Swapping side chains on a minibinder for a SUKH-3 domain protein

The target, a SUKH-3 domain containing protein from Massilia: MTYSDQTLAILHDAGWTEERRVPVEALRERLAAAGFVPHPAALAFLTRFEGLGFTHPSSKYEDGKNTCHFDLDRVIGQVDVDDIDDFSASVGTRLCPVGEINRGNSIVAIGEDGRVFSYYSPFIALQTRTVDEAIAHFLSEGKAIATRAYDGNPLSFA

The starting binder, a minibinder of 81 residues: MSKEEIKKEVKIVDRAYTKLEVIEEGIKDELVKTNFEIAKLEKGSEERKEKEEYVKFLKAELKAVQAMLLALIFRKMFLLS

The site on the target takes in helical residues D73, R74, G77 and Q78, strand residues E100, N105, Y120 and F123, and loop residues D80, R103, G104, S121 and P122. The binder faces it with helix 1 and helix 2. Every structure and every verdict on binding here is a prediction, with no measurement behind it. Each step makes swaps in the binder and is judged against the parent sequence, meaning the best design up to that point.

1. What does E24Q do in helix 1? It comes out ahead in the prediction. The binder's E24 only grazes the target's G104 and N105, whereas Q24 hydrogen-bonds to N105. A neutral amide can both donate and accept hydrogen bonds, which probably suits an asparagine partner. This variant becomes the parent sequence.

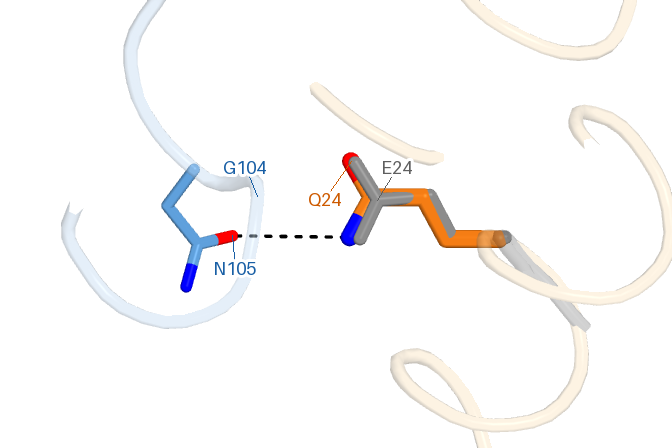
E24Q beside the target's G104 and N105, with the old side chain in gray, the new one in orange and target residues in blue. The close-ups each come from a single predicted structure, whose polar contacts are dashed; the text counts only contacts that most of the models share.

2. How does K28T/K63R/L69V fare? It falls far behind, and the prediction cannot place the binder reliably. In the parent sequence, K28 of helix 1 lies against the target's R74 and Q78, forms a salt bridge with E100 and hydrogen-bonds to the G104 backbone. Threonine lacks the reach and charge for that. But in helix 2, K63 pairs with the target's D80 and D83 and L69 brushes its N105 and Y120, so the blame cannot be assigned to one swap.

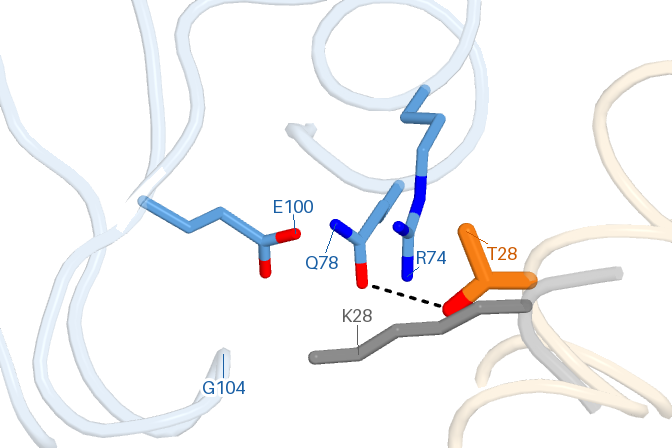
K28T with the target's R74, Q78, E100 and G104.

3. What follows from S2T/K43E/I73M? The prediction stays about level, and the parent sequence is kept. Binder positions 2 and 43 lie in loops and make no lasting contact before or after. In helix 2, M73 rests against the target's Y120, which I73 only skims, but the variant shows no net gain.

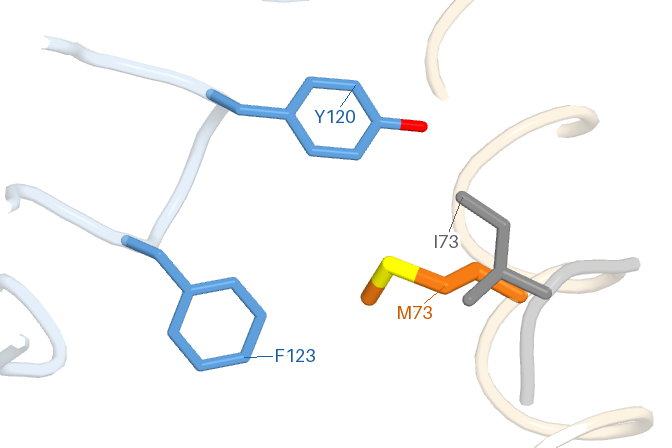
I73M near the target's Y120 and F123.

4. Where does Y17H/E25F/D29F, all in helix 1, leave the design? It ends up far behind, with no dependable predicted placement. The binder's Y17 hydrogen-bonds to the target's N105, while E25 and D29 form salt bridges with the target's R74. Phenylalanines cannot balance that arginine's charge, a plausible cause, although no swap is tested alone.

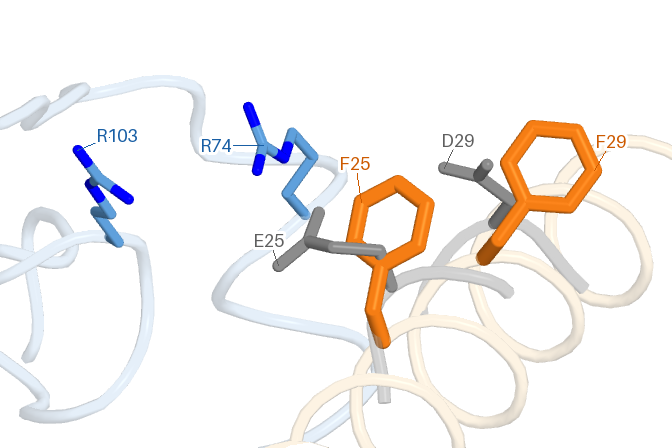
E25F and D29F with the target's R74 and R103.

5. What is the effect of K19E in helix 1? The variant roughly ties with the parent sequence, which stays. Neither lysine nor glutamate here holds a steady contact with the target, which is presumably why reversing the charge goes unnoticed.

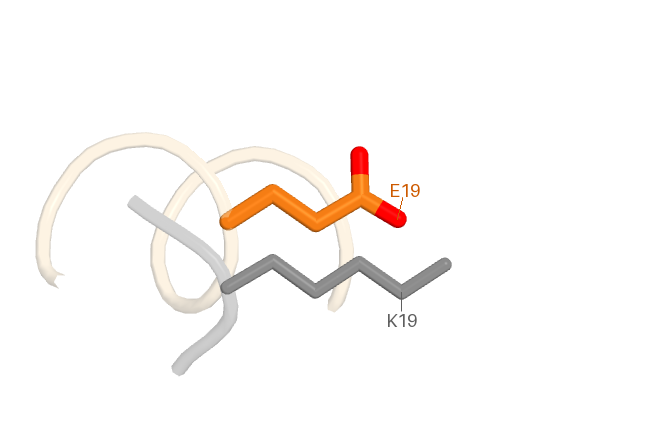
K19E, with no target residue close enough to draw.

6. How does E9A/A16E/I73M compare? It too comes out about even and is set aside. Binder positions 9 and 16, in helix 1, stay clear of the target, and this time M73 only brushes the target's Y120 and F123. Elsewhere, the binder's Y17 loses its hydrogen bond to N105 and L70 its packing against F123, without apparent cost.

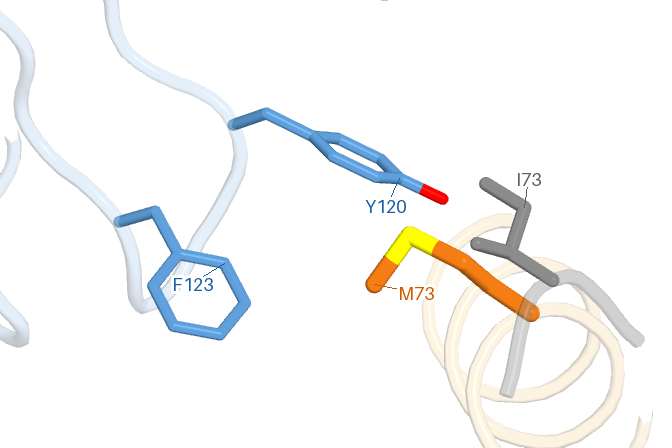
I73M alongside the target's Y120 and F123.

7. What happens with L31T in helix 1? It comes out behind in the prediction. The binder's L31 sits against the target's Q78, while the shorter, more polar T31 meets G77 instead. The binder's K59 also loses its packing against Q78 and its salt bridge with the target's D80. Leucine's nonpolar bulk seems to help seat this part of the interface.

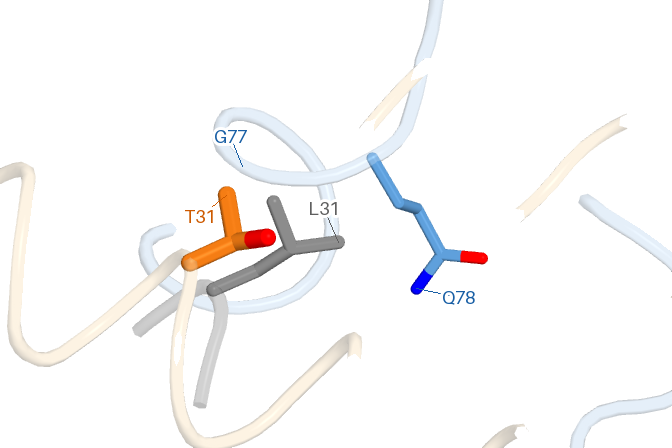
L31T next to the target's G77 and Q78.

8. What comes of K28Q/V32R/L62T? The prediction puts it far behind and finds no trustworthy arrangement for the pair. Glutamine at binder position 28 cannot form a salt bridge with the target's E100. V32R puts a positive charge where valine lies against the target's R74, and L62T shrinks a helix 2 side chain that rests on the target's Q78. Any of these could contribute.

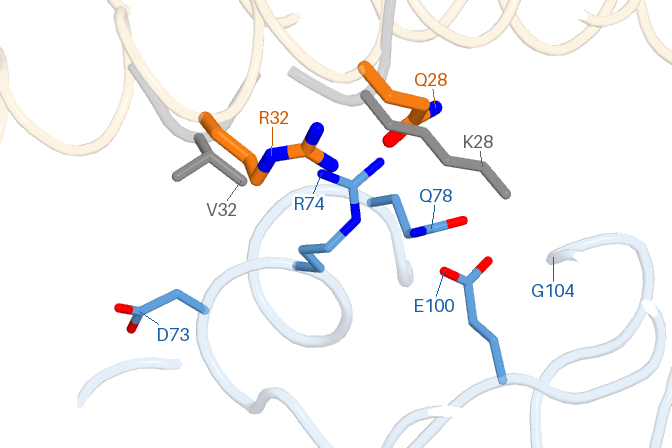
K28Q and V32R, overlaid on the parent sequence's pose, with the target's D73, R74, Q78, E100 and G104.

9. What does K28I do on its own? It lands far behind, with the binder's position left uncertain. A change at this one residue is therefore enough to undo the predicted complex. Isoleucine offers hydrocarbon for packing, but has no charged tip for the target's E100 or the G104 backbone.

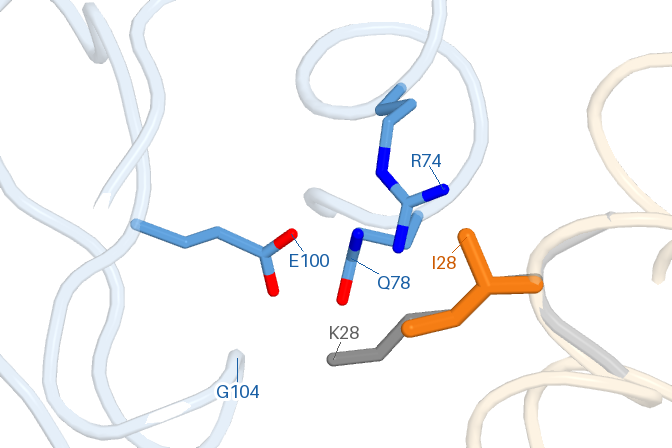
K28I among the target's R74, Q78, E100 and G104.

10. How does E50A in helix 2 turn out? The prediction barely moves, so the parent sequence stands. This binder position has no persistent contact with the target as either glutamate or alanine, so the interface apparently has nothing to lose.

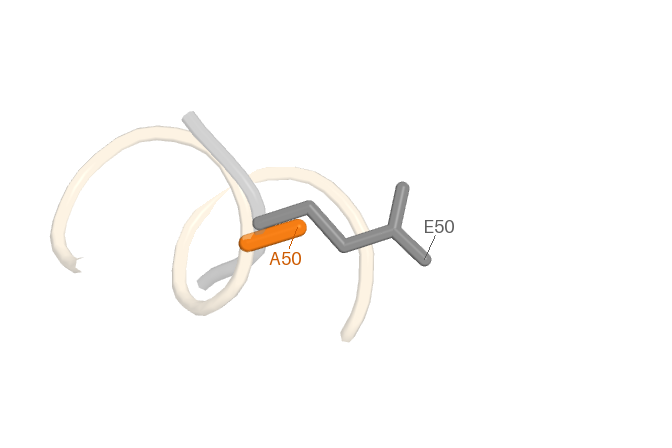
E50A, with no target residue near enough to show.

11. What is the result of K28L? It also comes out far behind, again without a reliable placement. Leucine fits helices better than isoleucine, so helix preference is an unlikely explanation. Threonine, glutamine, isoleucine and leucine at binder position 28 all lack lysine's long reach and positive charge, suggesting that the pocket around the target's E100 calls for those features.

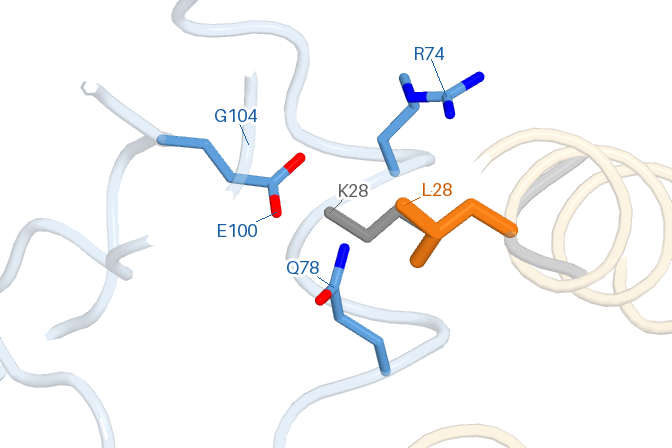
K28L, overlaid on the parent sequence's pose, with the target's R74, Q78, E100 and G104.

12. What does A16E/Y17F/F36K bring to helix 1? It moves ahead in the prediction and becomes the parent sequence. E16 makes no steady contact. F17, lacking tyrosine's hydroxyl, gives up the hydrogen bond to the target's N105 and only skims that residue and R103. K36 grazes the target's D73, where F36 lay snugly. Meanwhile, the binder's unchanged E21 gains a salt bridge with R103. That pairing may explain the advance, but no single swap can claim it.

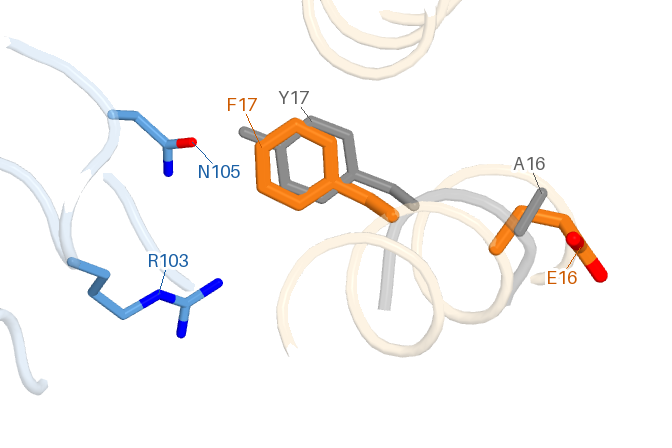
Y17F and A16E with the target's R103 and N105.

13. How does the design respond to E21K/K63A/L69Y? It drops far behind in the prediction. K21 still hydrogen-bonds to the target's N105 and reaches the R103 backbone, but the salt bridge with R103 is gone. A63 loses lysine's pairing with the target's D80. Y69 packs against N105 and hydrogen-bonds to it, while the binder's Q24 loses its own bond there. The lost charge pairs probably outweigh the new contacts.

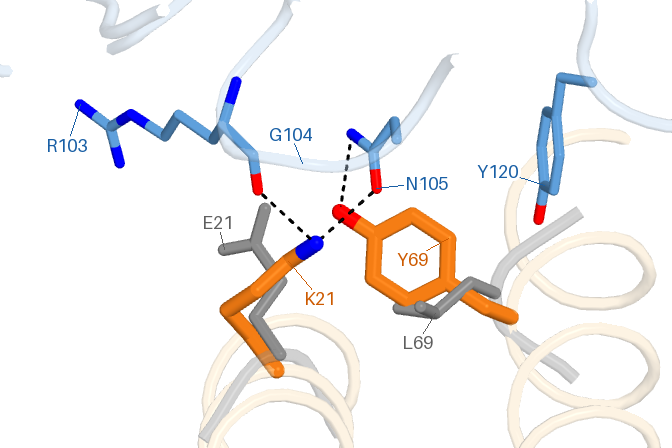
E21K and L69Y with the target's R103, G104, N105 and Y120.

14. What about E21L/E25P/L31M, all in helix 1? This variant trails far behind in the prediction. L21 merely brushes the target's R103, giving up the salt bridge there and the hydrogen bond to N105. P25 loses glutamate's salt bridge and backbone hydrogen bond with the target's R74, and proline may also distort the helix. M31 keeps the contact with the target's Q78, and the binder's Q66 gains packing against Y120, so suspicion falls mainly on the missing glutamates.

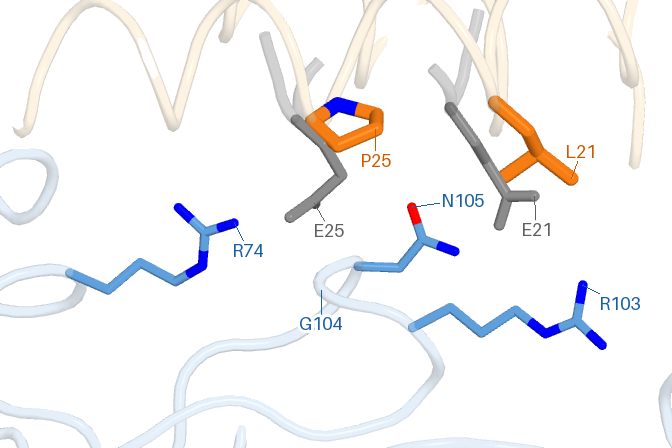
E21L and E25P with the target's R74, R103, G104 and N105.

15. Where does L62Y/K63L/L70V in helix 2 end up? It comes out far behind, and the predicted complex is too uncertain to read. In the parent sequence, L62 only grazes the target's Q78, K63 pairs with D80, and L70 lies against Y120 and F123 while making a backbone hydrogen bond with Y120. Added bulk, a lost charge or valine's shorter reach could each be responsible.

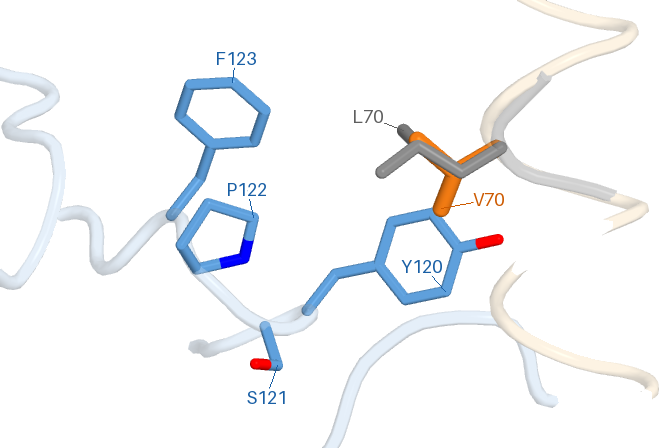
L70V, overlaid on the parent sequence's pose, with the target's Y120, S121, P122 and F123.

16. What does Q24S/L69K/F78R do? It comes out ahead in the prediction and is carried forward. S24 drops glutamine's hydrogen bond to the target's N105, but K69 in helix 2 makes one where leucine barely reached. Binder position 78 remains without steady contact. The binder's F17 now packs against N105, and Q66 against the target's Y120. This closer fit may account for the gain, though the swaps are not separated.

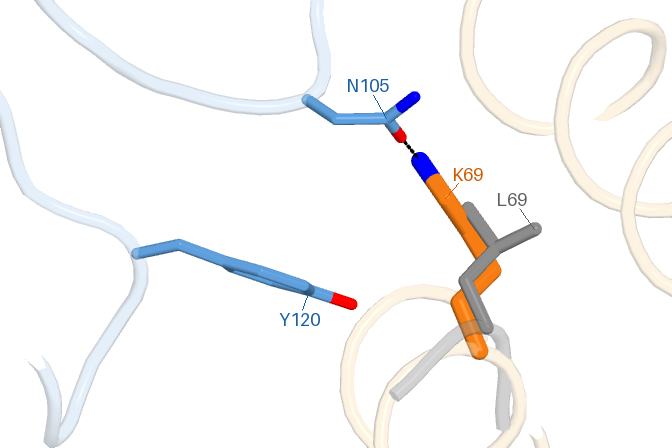
L69K near the target's N105 and Y120.

The best design overall is the one from step 16, which comes out far ahead of the start and has a confidently predicted interface. It carries A16E/Y17F/Q24S/F36K/L69K/F78R relative to the parent line's glutamine variant from step 1, so that position 24 has passed from glutamate through glutamine to serine.

Its sequence is: MSKEEIKKEVKIVDREFTKLEVISEGIKDELVKTNKEIAKLEKGSEERKEKEEYVKFLKAELKAVQAMKLALIFRKMRLLS

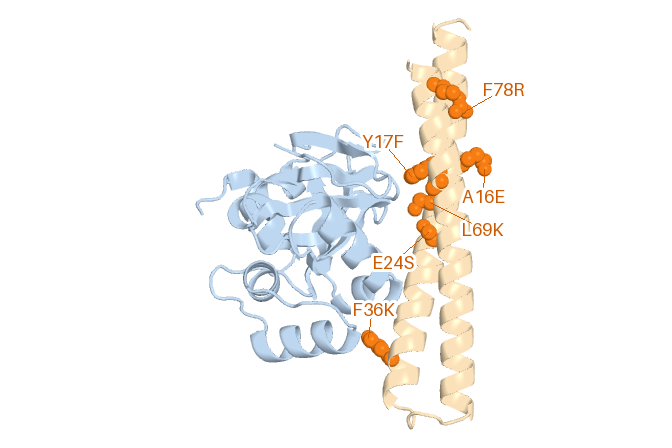
The whole final complex, with the target in pale blue, the binder in pale orange and side chains that differ from the start as orange spheres.

What does this target want from a binder? The predictions most clearly favor lysine at binder position 28, lying along the target's R74 and Q78 and reaching E100 and the G104 backbone. They also favor acidic side chains facing the target's arginines, with E25 and D29 at R74 and E21 at R103, although that evidence comes from combined swaps. On helix 2, the binder's K59 supplies a positive partner for the target's D80.

Nonpolar side chains complete the modelled fit: the binder's L31 against the target's Q78, V32 against R74, and L70, I73 and F74 over the aromatic patch of Y120 and F123, with Q66 also meeting Y120. The target's N105 appears to welcome hydrogen bonds without needing a particular partner. In the final design these come from E21 and K69, with F17 packed alongside.

The predictions argue against an uncharged residue at binder position 28 and threonine at 31, and, less directly, against removing the acids at 21, 25 and 29. Swaps at positions away from the target, such as 19 and 50, make little predicted difference.